Interviewer: The target is thioredoxin: MPHTSRAGDVVVVATDDTFDRDVLQQDGPVLVDFWAQWCPPCHMIAPVLADLARERAGTLTVVKLDTDENPVTPANYRVLSLPTLMLFRGGEVVQSLVGARPKARLLAELDEALSW

The starting minibinder is: RKRELDMLDSFLKEFIKQAETREDREEFVSLKEEFKKFIEKSSWSREMKEELRKKANEYLRKVRELLAQ

Computed backbone of the complex, before any changes:
Amino acid sequence: MPHTSRAGDVVVVATDDTFDRDVLQQDGPVLVDFWAQWCPPCHMIAPVLADLARERAGTLTVVKLDTDENPVTPANYRVLSLPTLMLFRGGEVVQSLVGARPKARLLAELDEALSW
Amino acid sequence: RKRELDMLDSFLKEFIKQAETREDREEFVSLKEEFKKFIEKSSWSREMKEELRKKANEYLRKVRELLAQ
């Protein structure tokens, strides 16, 4: 059963059915976390993304999408490895961030991509 | 499973390569401790949990050696 536990959670849970609303139609930038239950590093970065969502509330929306339960969106965006972070703005992918990096490096890359 | 262990191994190797400052290395320690708490509560098998813990501990030892420099 998909859970829509958005109350009390800063990170938005999206599905294939809600992706347009949760990501593509948002006015500001959206960072999407593609993850899966079987992906150990996905769980390792989850606290960092939760912190980021709180720290950047009002200027960045952080969304997560379970790729096992929602296979259409990952296929459409050619997500080939996990974890993958994709930065959206205006309904378009601005940057894909695949693989590991410390939080400071992640923030710098996001700020650079959003300098426009 | 082997996929899970390979994925964690690759992620940790890459993180440590990019962890250039003391702060980055301390971040790794914190992430590892949170991951241990997650493993404890997870639905992975006892064998998989043990293998994931061993893999994370291997990299923790490497990071601690770097921090001791």

All structures and outcomes here are computed predictions, with no experimental check.

The first candidate carries F35I. What does that replacement do?

Designer: Phe35, in the binder's second helix, rests against the target's Pro40 and Met44. With isoleucine, predicted binding is greatly reduced. No reliable pose emerges, but a shorter, branched side chain probably cannot cover what the ring covers.

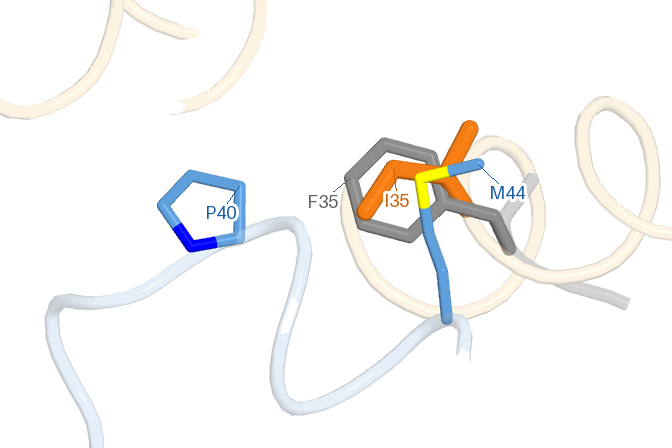
F35I beside target Pro40 and Met44, with the old side chain gray, the new one orange and target residues blue. Throughout, dashed lines are the polar contacts of just the one model drawn; the text goes by what most predictions agree on, which may be fewer bonds.

Interviewer: What about F11Y, E14T and F38K together?

Designer: Phe11, in the first helix, touches target Pro41, Met44, Ile45, Pro83 and Ala100. Binder Glu14 also meets Ala100, and Phe38, in the second helix, meets target His43. This candidate is far inferior by the score and cannot be placed with confidence. A hydroxyl in that nonpolar patch may be costly, though any of the replacements could be responsible.

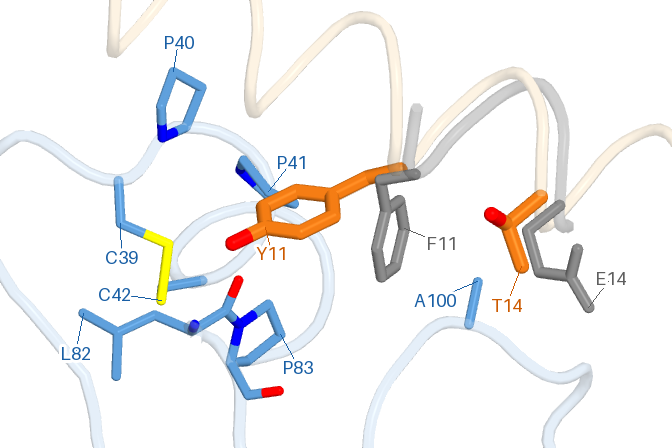
F11Y and E14T laid onto the earlier pose, with target Cys39, Pro40, Pro41, Pro83 and Ala100.

Interviewer: And E27K alone?

Designer: Glu27, in the second helix, lies against target Pro102 and Lys103 and hydrogen-bonds to the latter's backbone. Predicted affinity is much lower, and the pose is uncertain. Reversing the charge plausibly forfeits that bond and sets one positive side chain near another.

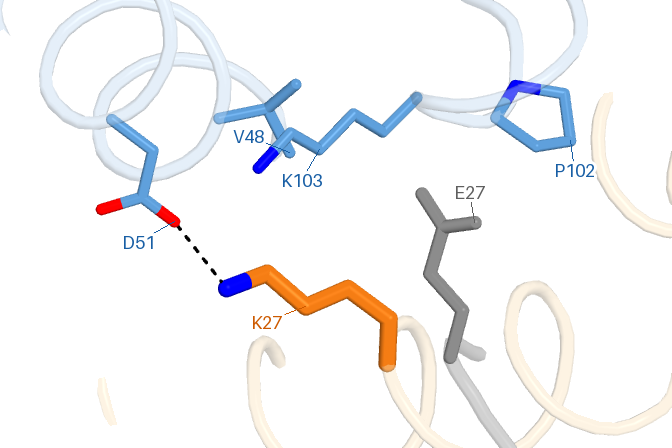
E27K with target Val48, Asp51, Pro102 and Lys103.

Interviewer: How do F11L, E27Q and L31I fare?

Designer: Binder Phe11 occupies the nonpolar patch, Glu27 holds the target's Lys103 backbone, and Leu31, in the second helix, touches target Met44. The combination is computed to be strongly unfavorable. Without a dependable pose, I can only suggest the lost ring, the lost charge or the altered branching as causes.

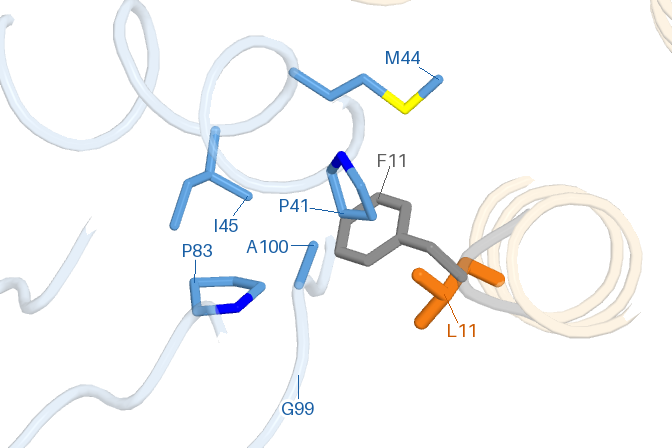
F11L among target Pro41, Met44, Ile45, Pro83, Gly99 and Ala100.

Interviewer: What happens with F15M?

Designer: Phe15, in the first helix, lies along the target loop at Ala100, Arg101 and Pro102. Predicted binding is reduced. Methionine reaches the same residues, and binder Glu34 gains contact with target Pro47, so the contacts alone don't explain it. A rigid, flat ring may fit this loop better than a flexible chain.

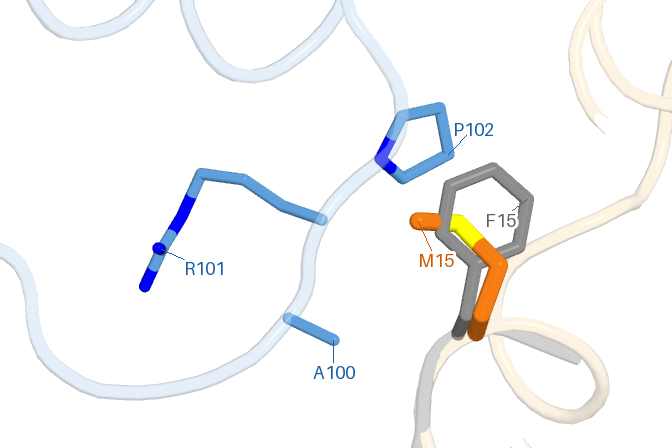
F15M beside target Ala100, Arg101 and Pro102.

Interviewer: Next comes E4V with M7F and Q18L.

Designer: All are in the first helix. Glu4 touches target Pro40, and Met7 touches target Trp38, Cys39 and Pro41. Gln18 leans on target Arg101 and Pro102 while hydrogen-bonding to Arg105 and the Ala100 backbone. Predicted affinity is far lower, with no trustworthy pose. Leucine's side chain cannot make those bonds, and phenylalanine might crowd its site, but their effects aren't separated.

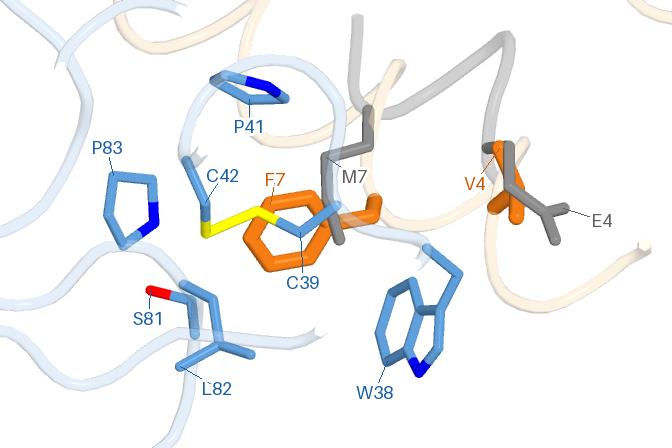
M7F and E4V near target Trp38, Cys39, Pro41, Leu82 and Pro83.

Interviewer: What does I39V do?

Designer: Ile39, in the binder's second helix, has no consistent contact with the target. This candidate is superior by the score and displaces the starting design as the running best. Valine makes no lasting contact either, so the interface offers no explanation. The smaller side chain may adjust how the binder's helices settle together.

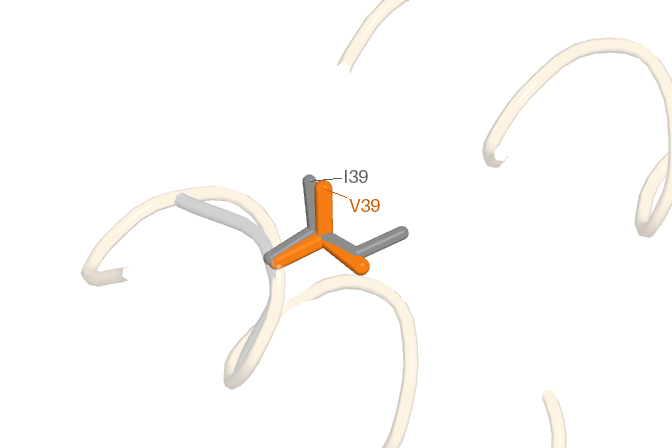
I39V, with no target residue near enough to draw.

Interviewer: With Val39 in the binder, what about E14Q, Q18E and F38K?

Designer: Glu14 touches target Ala100, Gln18 bonds to that residue's backbone and to target Arg105, and Phe38 meets target His43. Predicted binding is sharply reduced, and no clear pose results. Charged glutamate lacks glutamine's hydrogen-bond donor, which may matter. F38K has now appeared in two unfavorable combinations, though never alone.

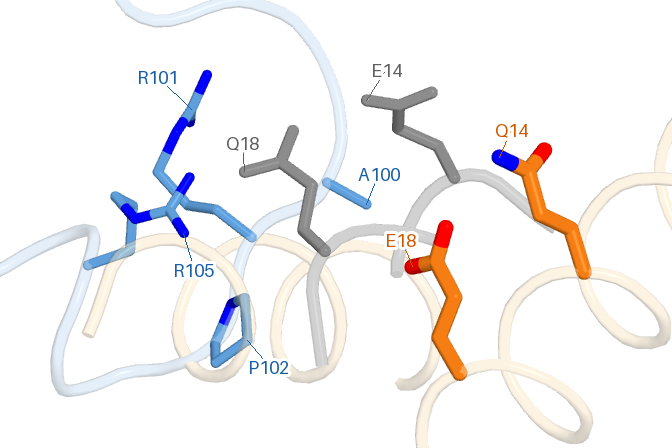
Q18E and E14Q laid onto the earlier pose, with target Ala100, Arg101, Pro102 and Arg105.

Interviewer: How about L8F?

Designer: Leu8, in the first helix, touches only target Pro40. Predicted affinity is higher, and Phe8 joins Val39 in the running best. The ring spans target Pro40, Pro41 and Met44, and this broader nonpolar cover probably explains the gain. Its neighbors adjust too: binder Glu4, Phe28 and Phe35 pick up target Trp38, Met44 and His43, respectively. Meanwhile, binder Arg3 and Trp44 let go of target Trp38, and binder Phe11 leaves target Met44.

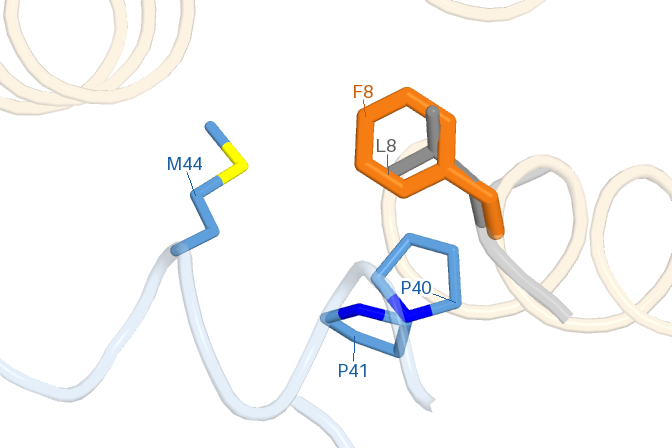
L8F against target Pro40, Pro41 and Met44.

Interviewer: And F28N on that design?

Designer: Phe28, in the second helix, now touches target Met44. The replacement is computed to be highly unfavorable. Asparagine holds no stable contact, the binder shifts, and its Met7 and Glu27 lose target Cys39 and Pro102, respectively. I infer that the ring helps set the binder's shape or seating in a way a small polar group cannot.

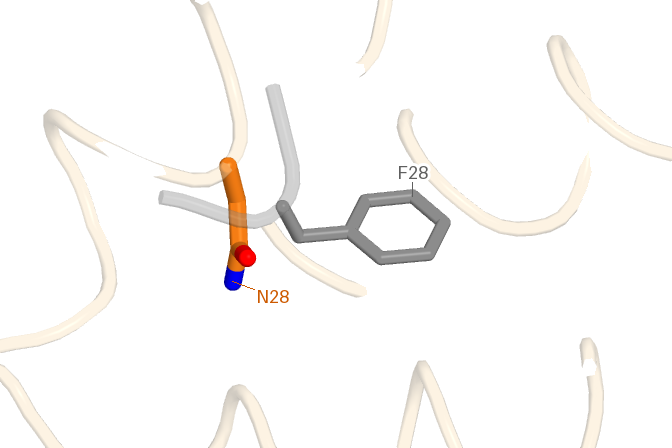
F28N, with the old binder laid onto the new pose and no target residue near enough to draw.

Interviewer: What comes of F11M?

Designer: In the running best, Phe11 contacts target Pro41, Ile45, Pro83 and Ala100. The candidate is inferior by the score. Methionine keeps Pro41 and Ala100 but misses Ile45 and Pro83, and binder Glu14 loses its contact with Ala100. Being nonpolar seems insufficient here, since the ring's breadth is probably what fills the site.

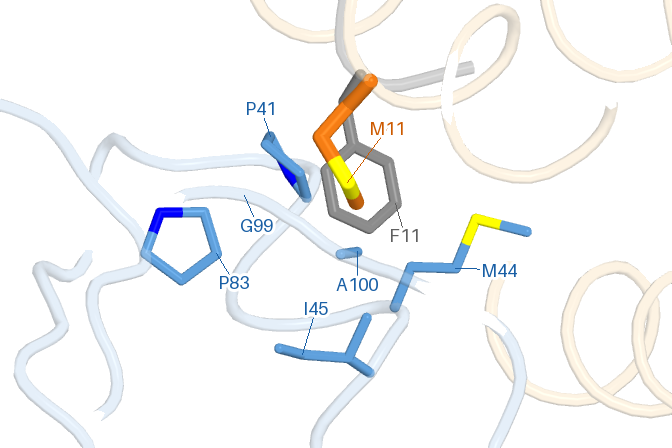
F11M among target Pro41, Met44, Ile45, Pro83, Gly99 and Ala100.

Interviewer: Take F8L, F11W and E27I together.

Designer: Phe8 covers target Pro40, Pro41 and Met44, Phe11 fills the adjoining patch, and Glu27 meets target Pro102 and Lys103. Predicted binding is heavily reduced, leaving the placement unresolved. The candidate undoes a favorable replacement, removes a hydrogen-bonding side chain and adds a ring that may be too large. Each could contribute.

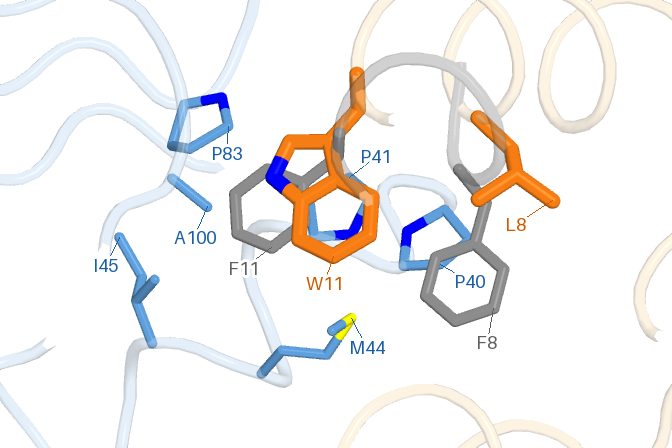
F11W and F8L with target Pro40, Pro41, Met44, Ile45, Pro83 and Ala100.

Interviewer: What does E14Q do by itself?

Designer: Glu14 sits against target Ala100. Predicted binding is essentially unchanged, so the running best keeps glutamate. Glutamine touches target Gly99 as well and hydrogen-bonds to the Ala100 backbone. The new bond may only repay the cost of displacing water.

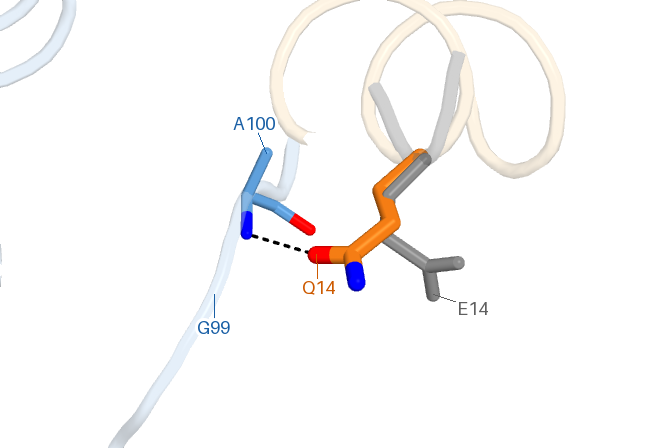
E14Q beside target Gly99 and Ala100.

Interviewer: And the candidate with E4M, F15R and F38Y?

Designer: Glu4 contacts target Trp38 and Pro40, Phe15 lines the target loop from Ala100 to Pro102, and Phe38 touches target His43. By the score it is far inferior, and there is no convincing pose. An arginine near target Arg101 and Arg105 could be repelled, but the other replacements cannot be ruled out.

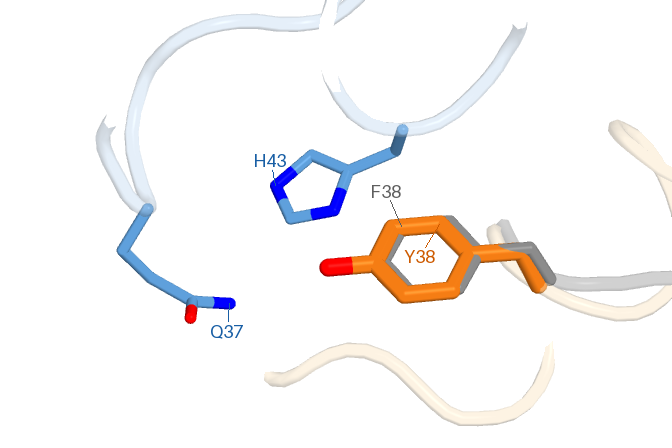
F38Y laid onto the earlier pose, with target Gln37 and His43.

Interviewer: What about L5I, E20D and E65A?

Designer: Binder Leu5 is in the first helix, Glu20 in a loop and Glu65 in the third helix, and none stays in contact with the target. Predicted binding is improved, and all three replacements enter the running best. The new residues also lack persistent contacts. An effect on the binder's own fold is possible, but no single replacement can take the credit.

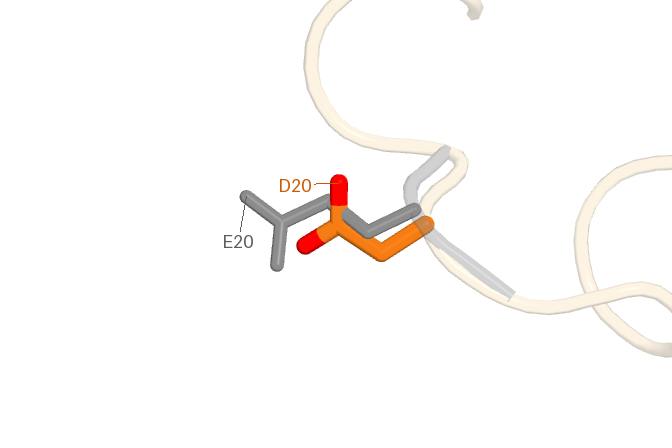
E20D, with no target residue near enough to draw.

Interviewer: How do F11Y, F15Y and Q18N compare with that?

Designer: Phe11 now touches target Gly99 along with Pro41, Ile45, Pro83 and Ala100. Binder Phe15 and Gln18 lie against target Arg101 and Pro102, and Gln18 still makes its hydrogen bonds. Predicted affinity is much lower. Tyr11 loses target Gly99, while Tyr15 gains target Ala100. Asn18 bonds to the Ala100 backbone and, through its own backbone, to target Arg105, but leaves Arg101 and Pro102. Binder Glu27 loses Pro102 too. Buried hydroxyls or looser packing on the loop may be responsible.

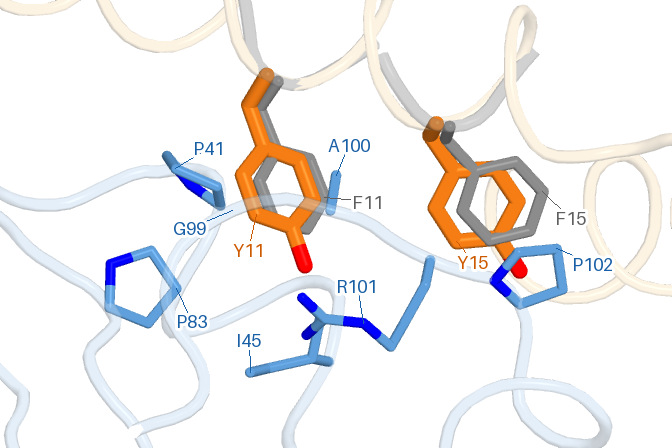
F11Y and F15Y with target Pro41, Ile45, Pro83 and Gly99 through Pro102.

Interviewer: What of E14Q, Q18G and K37R?

Designer: Glu14 touches target Ala100, and Gln18 engages target Ala100, Arg101, Pro102 and Arg105. Lys37, in the second helix, has no regular target partner. The set is computed to be about neutral and isn't carried forward. Gly18 has only a backbone bond to Arg105, and binder Phe11 loses target Gly99. However, Gln14 reaches Gly99 and bonds to the Ala100 backbone, perhaps making up for the missing side chain.

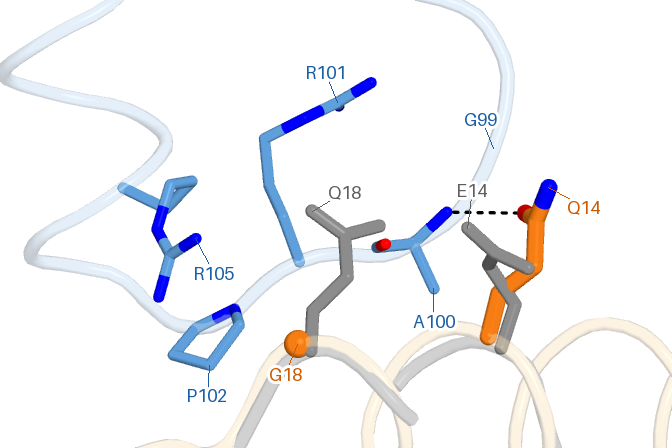
Q18G and E14Q beside target Gly99 through Pro102 and Arg105.

Interviewer: And R3K with F8I and E34Q?

Designer: Arg3, in the first helix, just grazes target Trp38. Phe8 spans target Pro40, Pro41 and Met44, and Glu34, in the second helix, meets target Pro47. Predicted binding is greatly reduced. Lys3 settles on Trp38 and Gln34 keeps Pro47, but binder Ile8 and Phe28 both miss Met44. Binder Phe11 trades target Pro83 and Gly99 for Met44, and Met7 gains target Leu82. Losing the ring at position 8 may unsettle this cluster, although that replacement isn't isolated.

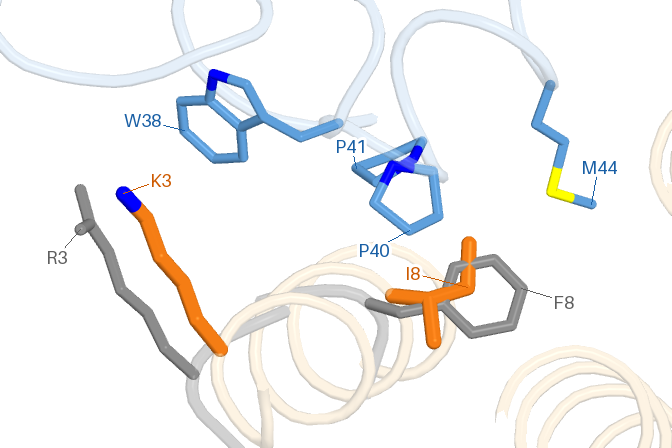
F8I and R3K with target Trp38, Pro40, Pro41 and Met44.

Interviewer: What does S43D do?

Designer: Ser43 sits in a binder loop without sustained target contact. Predicted affinity is about the same, and the running best stands. Aspartate finds no steady partner either, which may be why the charge is tolerated, though binder Glu34 loses target Pro47.

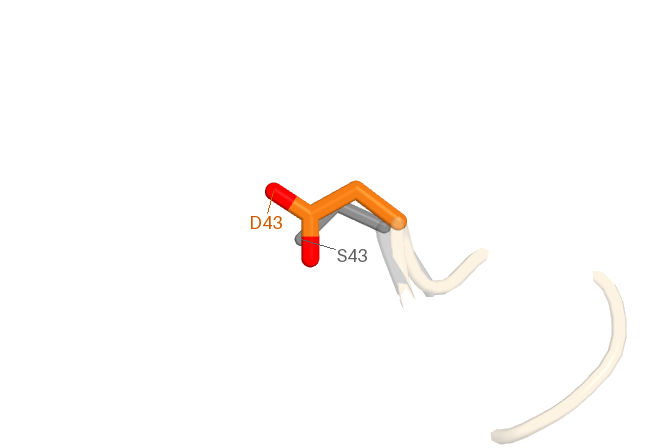
S43D, with no target residue near enough to draw.

Interviewer: Which design is best overall?

Designer: The one carrying L5I, L8F, E20D, I39V and E65A. It is far superior to the start by the score, and its interface is predicted with confidence.

Its sequence is: RKREIDMFDSFLKEFIKQADTREDREEFVSLKEEFKKFVEKSSWSREMKEELRKKANEYLRKVRALLAQ

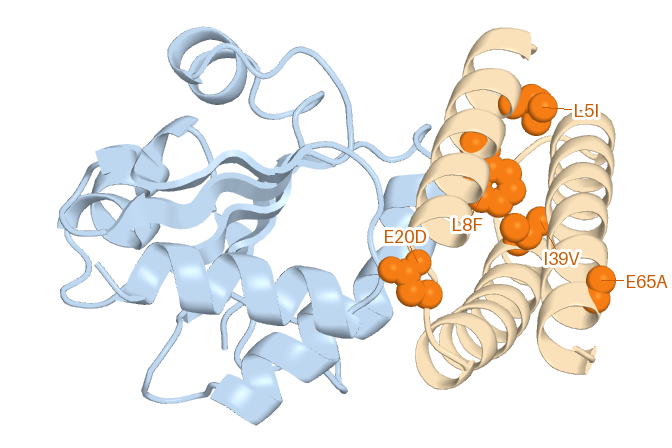
The final complex, with the target pale blue, the binder pale orange and side chains that differ from the start as orange spheres.

Interviewer: So what does this target want from a binder?

Designer: The predictions favor phenylalanines over the target's nonpolar surface of Pro40, Pro41, Met44, Ile45 and Pro83. Single replacements support that ring at binder positions 8, 11, 28 and 35, and at position 15 against target Arg101 and Pro102. Binder Met7, Leu31 and Phe38 add nonpolar contacts, though their individual importance is untested.

At the target's basic edge, the predictions favor binder Glu27, which bonds to the Lys103 backbone, over lysine. A hydrogen bond to the target's Ala100 backbone may be useful, apparently from glutamine at either position 18 or 14, with no evident gain from having both. Modest replacements away from the interface, such as I39V, can also raise predicted affinity.

They argue against trading the central rings for smaller or more flexible side chains, and against a positive charge at position 27. Tyrosine or tryptophan at 11, arginine at 15 and lysine at 38 also call for caution, although that evidence comes only from combinations.